Interviewer: The target is Protein HRI1 from Sordariomycetes: MPSQAVQRISIRWLPDAAYEDTDTVALNVGGYFIDLRVVKKSGAIQWSRAGERIALKEDPPTFRWTHIIDSLDLTIPDDAHFEKLPNGDDLEIGTYPLGGIPTDYEEVWRDITQKKSAEELSWILQSSDGSGFIGKVGSIFLAIQKTQGGFAARREDRGATGGTWKLTFEDGETAGLPTATQGSEAIETQGSSWTEGQTVEIGGAEYVFRGVSKA

The starting minibinder is: MPLTEEEKQLRAALQYAAAGVPLTEDEVRAAAEGLKNSGLTIEEFAAEFEAFIAANVEEGSEDDTIEENRQRRERLRAVTRRFLRLMRRRRQ

The two are predicted to dock like this:
Amino acid sequence: MPSQAVQRISIRWLPDAAYEDTDTVALNVGGYFIDLRVVKKSGAIQWSRAGERIALKEDPPTFRWTHIIDSLDLTIPDDAHFEKLPNGDDLEIGTYPLGGIPTDYEEVWRDITQKKSAEELSWILQSSDGSGFIGKVGSIFLAIQKTQGGFAARREDRGATGGTWKLTFEDGETAGLPTATQGSEAIETQGSSWTEGQTVEIGGAEYVFRGVSKA
Amino acid sequence: MPLTEEEKQLRAALQYAAAGVPLTEDEVRAAAEGLKNSGLTIEEFAAEFEAFIAANVEEGSEDDTIEENRQRRERLRAVTRRFLRLMRRRRQ
């Protein structure tokens, strides 16, 4: 499965019309994901989590998302299936308890993966204490952490052909979270060959590979 | 004390309704007291919260800086606490 950075284009709570009130990006690498949903009008995190994205069924493609860390402390996995739209976007179809009431929904996702080269490494790592996740796919970097002090998140973006990482979102106590540059310098050196479960030190803290891929 | 499932549902509804405002466990318990006092459903309570936020917090812009958004989040938290105080005193 290719690694992806995906952006949500719209959400629809059936039977209402579709809309998009967030800047929502997710990274998929291996069997893991990081999701960060930021409300455009307020700049607040609507919902952010990291965990496993488990393939349940190939036709239709059906997945389960878990909650290893979650900004709302949600724990019950959710399932949804996908259909390919004519323009190449993916339609996610599921049910979610909106305000405690099971409500059918549709989300449209666009693959925004922009790698400098086919060989550029994508990765998701978890801190050894389990509290944080960091990841990069192409031009998108996400770092999130949940501690007793709260939830922290940082997003960095860069241009399609590379260049300097720019801070595009930050909330909470992020000083202990690695930057995109720190992660890349530790991971993407000299023909490195990483596998799930290996460790690496980044910014003075130990991280465990959860997903890593050139694809 | 862990939150009950109903308290978790209330927290999620409020955080979705008002721009993802993170609520502490004490704030969730205050919200649950307000919900009981008001006699509202979770959906009605969340709708009142959303309306209160909309009336008391300026909407942001996609052009706002990181610092402007941080300051808005601080104001949002203050307004949230005010809403929770008002709902705790509300009679059915």

Designer: Every structure and every change in binding here is a prediction, not a measurement.

Interviewer: The first trial puts Gln15Phe and Gly60Ala into the binder. Should I worry about binding?

Designer: Yes, it is predicted to worsen. Originally, Gln15 rests against target Leu72, and Gly60 makes a backbone hydrogen bond with target Lys41. The variant cannot be placed reliably on the target, so its contacts are unknown.

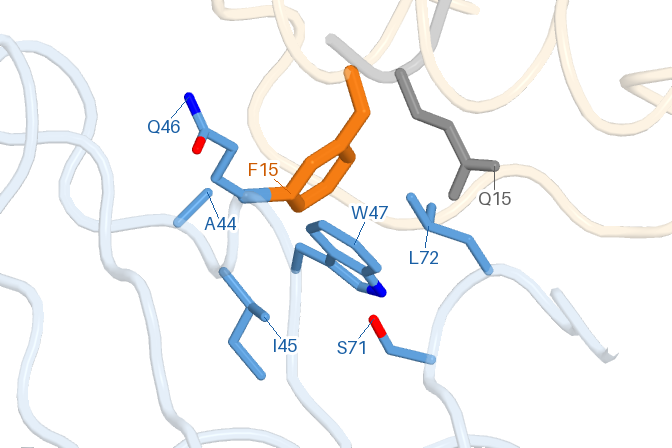
Gln15Phe is shown with the old side chain in gray, the new one in orange, and target residues, including Gln46 and Leu72, in blue. Throughout, dashed lines are the polar contacts of just the one model drawn; a bond that most other predictions lack is treated as absent in the text.

Interviewer: Does the Ile42His and Ile66Trp variant hold the target more tightly?

Designer: Seemingly not; its predicted grip loosens. Ile42 only grazes target Gly99, while Ile66, in the binder's fourth helix, lies against target Leu167. Tryptophan may fit poorly there, but no dependable model of the complex emerges to check that.

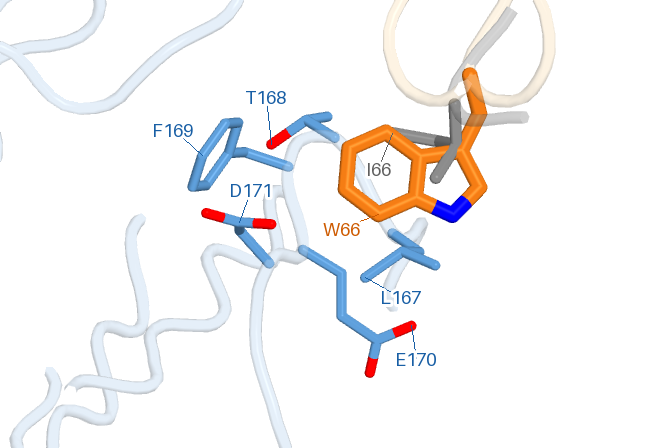
Ile66Trp is shown with target residues Leu167 through Asp171.

Interviewer: Up, down or flat: how do Ala19Gly and Gly20Ile affect binding?

Designer: Down, by prediction. Both sit in the loop after the binder's first helix, which brushes the target around Val39 and Ala44. The new binding geometry is uncertain, though position 20 may have little room for a side chain.

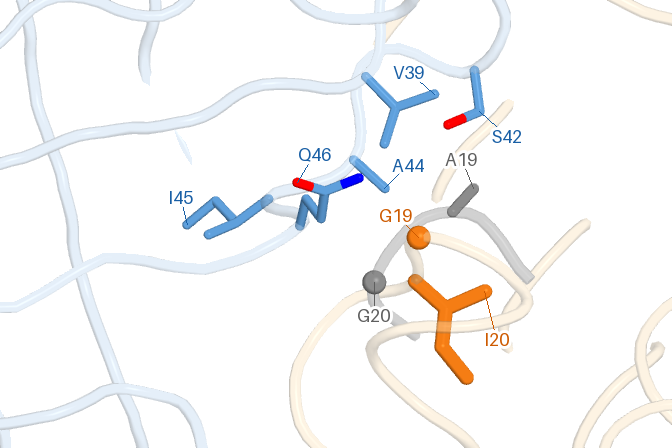
Ala19Gly and Gly20Ile are shown with target Val39, Ala44 and Ile45.

Interviewer: Might Arg11Phe with Arg73His damage binding?

Designer: Yes, binding is expected to weaken. Binder Arg11 and Arg73 form salt bridges with target Asp73 and Asp171, respectively, and both hydrogen-bond to the target's backbone. The variant has no trustworthy placement, but losing positive charges opposite acidic residues is a plausible cost.

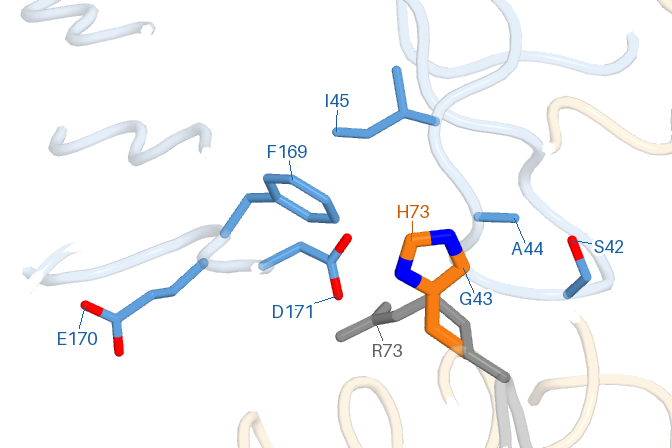
Arg73His is shown with target Gly43, Glu170 and Asp171.

Interviewer: Do Ala19Ile and Glu62Trp tighten the hold?

Designer: No, the computed hold slackens, so the starting design remains the baseline. Isoleucine adds bulk where Ala19 skims target Val39, Ser42 and Ala44, and tryptophan cannot keep Glu62's salt bridge to target Lys40. Where either new side chain settles is unclear.

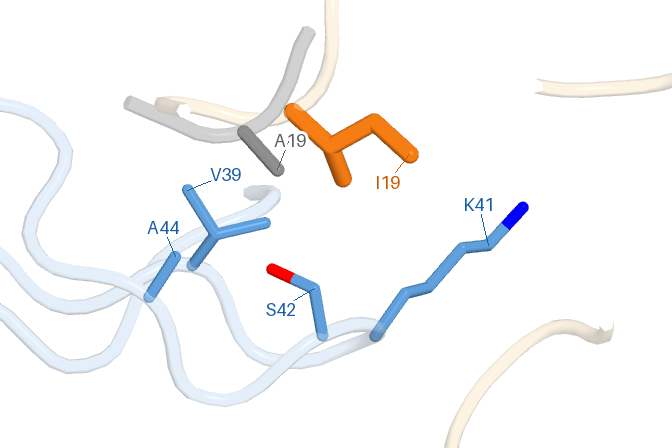
Ala19Ile is shown with target Val39, Ser42 and Ala44.

Interviewer: Which way does binding move with Gln15Asn and Tyr16Phe?

Designer: Sharply up in the prediction, making this the baseline. In the first helix, Asn15 keeps the contact with target Leu72 and adds a hydrogen bond to the backbone of target Gln46. Where Tyr16 leans on Gln46 alone, Phe16 also meets target Trp47, Tyr96 and Leu98. Dropping the hydroxyl probably suits that hydrophobic patch, although the two mutations' effects cannot be separated. The gain comes despite binder Glu62 losing its salt bridge.

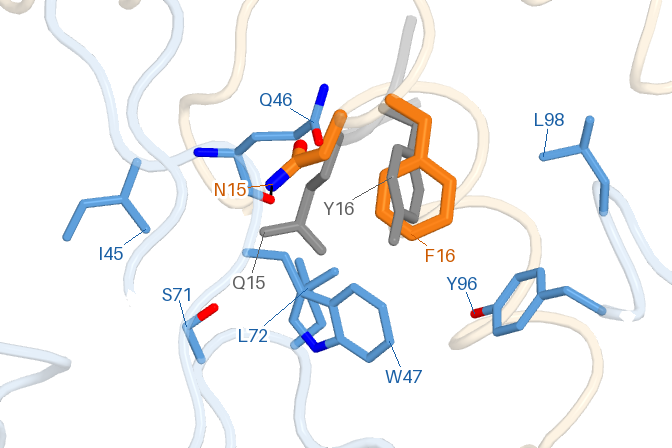
Tyr16Phe and Gln15Asn are shown with target Gln46, Trp47, Leu72, Tyr96 and Leu98.

Interviewer: Should Asp26Glu with Gly60Pro concern me?

Designer: Yes, predicted binding falls below the new baseline. Binder position 26 makes no lasting contact either way. Pro60 lies against target Lys41 and Ser42, but glycine's backbone hydrogen bond to Lys41 is gone. Proline is rigid and lacks an amide hydrogen, which may suit this loop poorly.

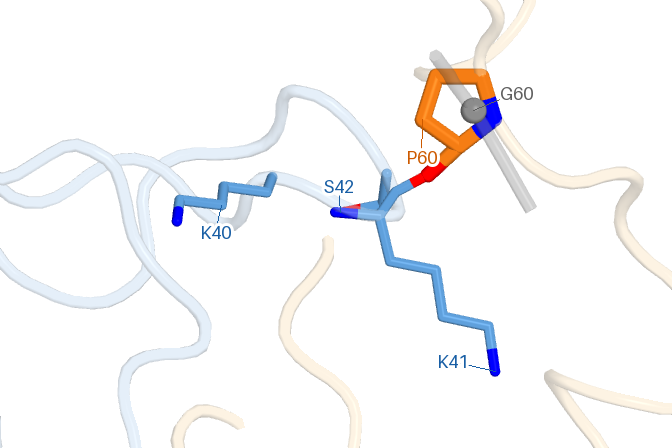
Gly60Pro is shown with target Lys40, Lys41 and Ser42.

Interviewer: Is the grip firmer with Gln9Glu and Gly20Ala?

Designer: No, it is modelled as looser. Glu9 still skims target Pro97, Gly99 and Gly100, but loses glutamine's light touch on target Leu74 and Tyr96. The baseline's Gly20 has a backbone hydrogen bond with target Ile45 that Ala20 lacks, perhaps because it requires a conformation easier for glycine.

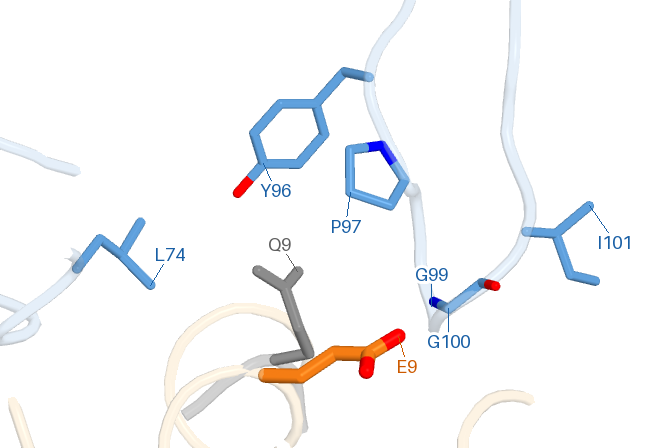
Gln9Glu is shown with target Tyr96, Pro97, Gly99 and Gly100.

Interviewer: Up, down or flat for Ala19Gly with Asn69Gln?

Designer: Up, as computed, and both enter the baseline. The contacts at these positions don't explain it. Gly19 gives up a backbone hydrogen bond to target Ser42 and just brushes target Val39, while Gln69 trades contact with target Gly43 for glancing ones with target Ser42 and Phe169. Ala19Gly fares differently alongside Gly20Ile, so its partner or the surrounding design seems to matter.

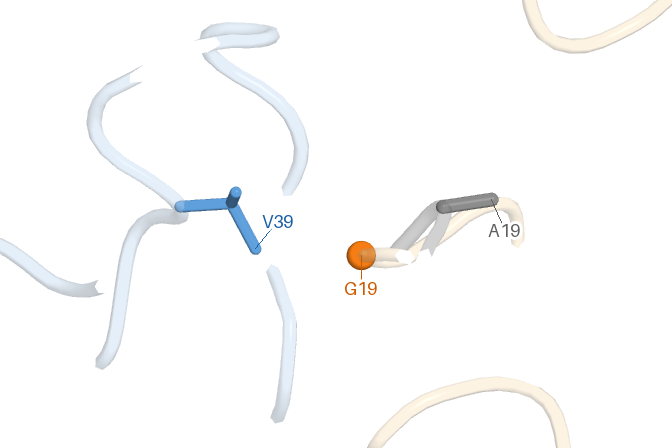
Ala19Gly is shown with target Val39.

Interviewer: Could Pro22Tyr and Gln69Ala hurt binding?

Designer: Yes, the predicted loss is large. Pro22 grazes target Ile45 and Ser71; Tyr22 is just as loosely engaged, near target Ser71, Asp73 and Lys146. Ala69, like glutamine, makes only faint contact. The cost may lie elsewhere, since binder Gln9, Arg11 and Asn15 lose hydrogen bonds to target Tyr96, Leu72 and Gln46, respectively, although some other contacts form.

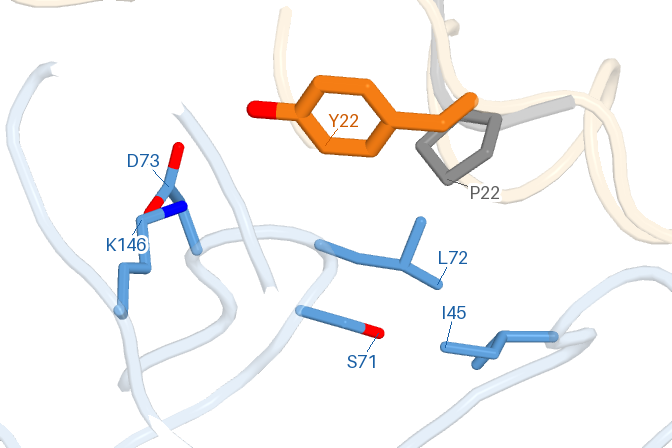
Pro22Tyr is shown with target Ser71, Asp73 and Lys146.

Interviewer: Does the Ile66Leu and Leu76Asn variant cling more tightly?

Designer: Seemingly not; weaker binding is predicted. Ile66 spans target Leu167, Thr168 and Phe169, whereas Leu66 keeps only Leu167, so isoleucine's branching may fit this strand better. Meanwhile, binder position 76 turns polar and loses a light contact with target Ala44.

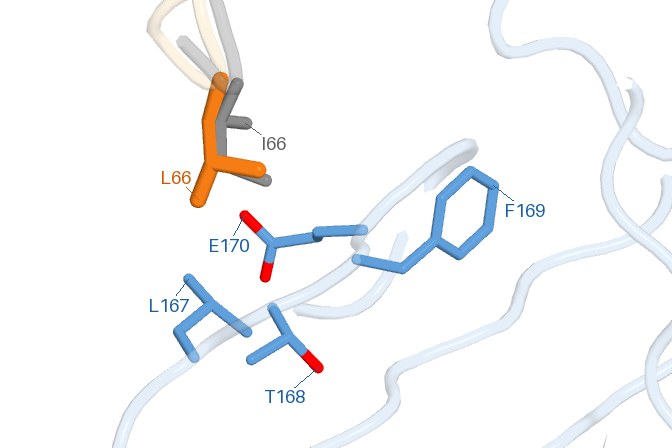
Ile66Leu is shown with target Leu167, Thr168 and Phe169.

Interviewer: Does binding rise, fall or stay level with Ala17Leu and Pro22Leu?

Designer: It is predicted to rise, and both join the baseline. Ala17 has no steady partner, but Leu17 reaches target Leu98. Leu22 settles against target Ser71 and Leu72, where proline hardly engages. Binder Gln9, Ala13 and Asn15 also gain packing against target Tyr96, Leu98 and Gln46, respectively. Together, the leucines probably bury more nonpolar surface.

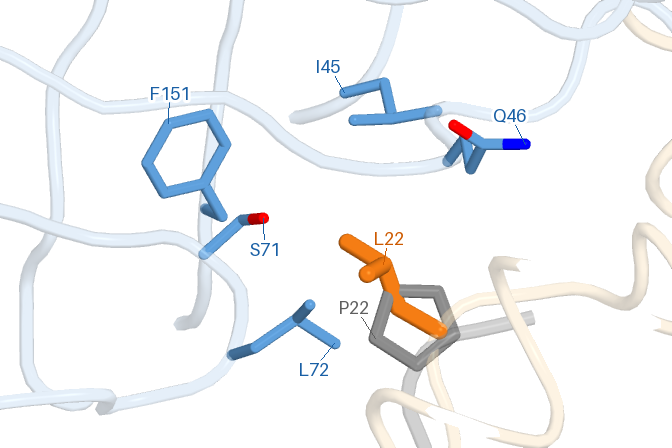
Pro22Leu is shown with target Ile45, Ser71 and Leu72.

Interviewer: Should I be uneasy about Leu17Val with Gly19Gln?

Designer: Yes, modelled binding worsens. Val17 no longer reaches target Leu98, binder Ala13 loses that contact too, and binder Gln9 lets go of target Tyr96. Gln19 makes more contact than glycine, meeting target Val39 and hydrogen-bonding to target Asp21, but apparently that does not compensate.

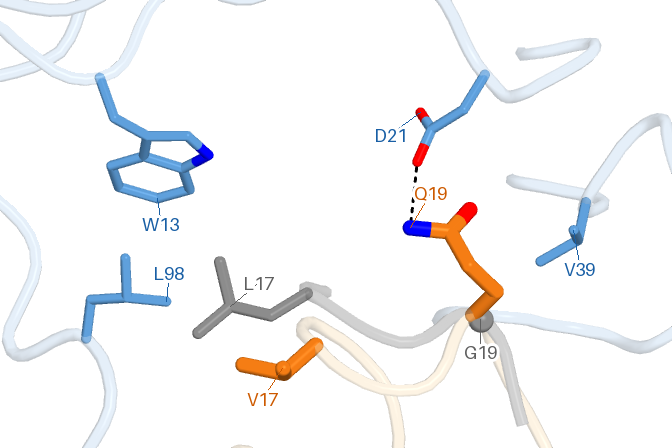
Gly19Gln and Leu17Val are shown with target Asp21, Val39 and Leu98.

Interviewer: Do Lys8Arg and Ile42Thr strengthen the grip?

Designer: Seemingly not; the predicted grip stays similar, and the baseline stands. Arg8, like lysine, lies against target Asp73 and hydrogen-bonds to its backbone. Thr42, like isoleucine, merely brushes target Gly99. Both mutations appear to preserve the old residues' roles.

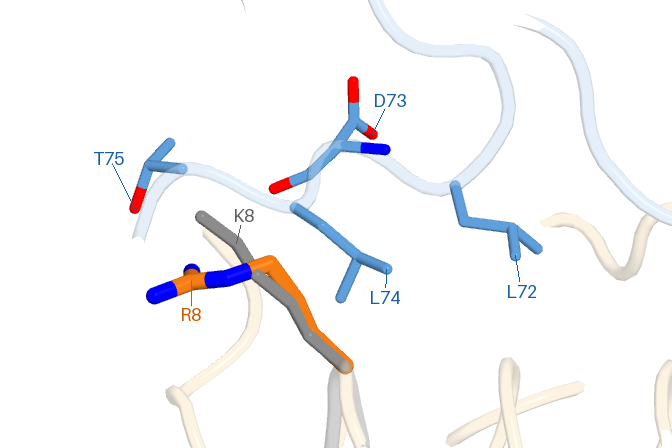
Lys8Arg is shown with target residues Leu72 through Thr75.

Interviewer: Up, down or flat with Gln9Thr and Ile66His?

Designer: Down, the prediction says. Thr9 meets target Gly99 but loses glutamine's packing and hydrogen bond with target Tyr96, probably for lack of reach. His66 keeps target Leu167 but drops target Phe169. Either loss could matter.

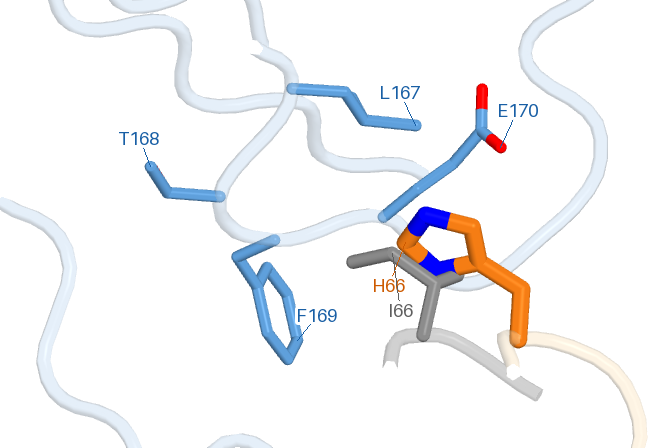
Ile66His is shown with target Leu167 and Phe169.

Interviewer: Are Phe16Met and Val57Asp a risk to binding?

Designer: Yes, it is expected to decline. Met16 retains target Trp13, Gln46, Trp47 and Tyr96 but misses Leu72 and Leu98, and binder Gln9 loses its hold on Tyr96. Binder position 57 has no steady contact before or after. A flexible chain may fill the patch less well than a ring, though an effect from the aspartate remains possible.

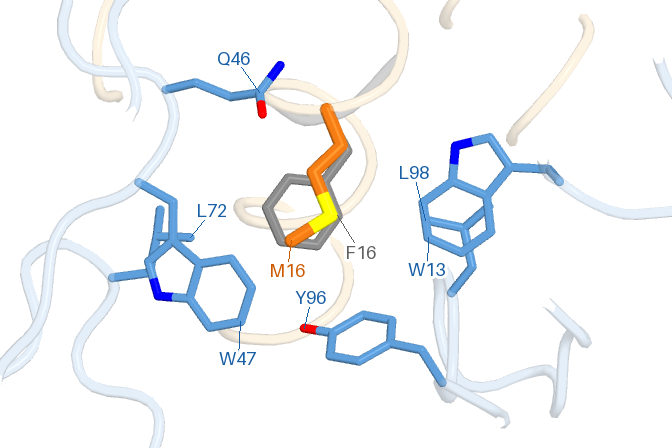
Phe16Met is shown with target Trp13, Trp47, Leu72, Tyr96 and Leu98.

Interviewer: Which design comes out best overall?

Designer: The one carrying Gln15Asn, Tyr16Phe, Ala17Leu, Ala19Gly, Pro22Leu and Asn69Gln. Its interface is confidently modelled, and it is predicted to bind far better than the start.

Its sequence is: MPLTEEEKQLRAALNFLAGGVLLTEDEVRAAAEGLKNSGLTIEEFAAEFEAFIAANVEEGSEDDTIEEQRQRRERLRAVTRRFLRLMRRRRQ

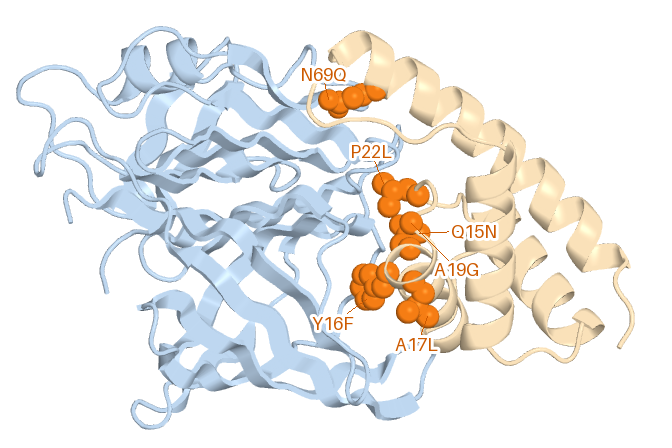
The final complex is shown with the target in pale blue, the binder in pale orange, and side chains that differ from the start as orange spheres.

Interviewer: What does this target want from a binder?

Designer: The predictions favor a hydrophobic center: binder Phe16 among target Trp13, Trp47, Leu72, Tyr96 and Leu98, with binder Leu17 reaching Leu98 and binder Leu22 covering Leu72. Around it, they favor hydrogen-bonding amides at binder positions 9 and 15, and positive side chains at 8 and 11 facing target Asp73.

On the fourth helix, they favor keeping Ile66 against target Leu167 and Phe169, and Arg70 and Arg73 opposite target Glu170 and Asp171. In the binder's loops, Glu59 pairs with target Lys41, and glycine appears to suit positions 19, 20 and 60.

Because the mutations come in pairs, each single preference is an inference. Still, the predictions argue against replacing those glycines, removing the salt-bridging arginines, shortening positions 9 or 17, putting tyrosine at 22, or giving up Ile66 or the ring at 16.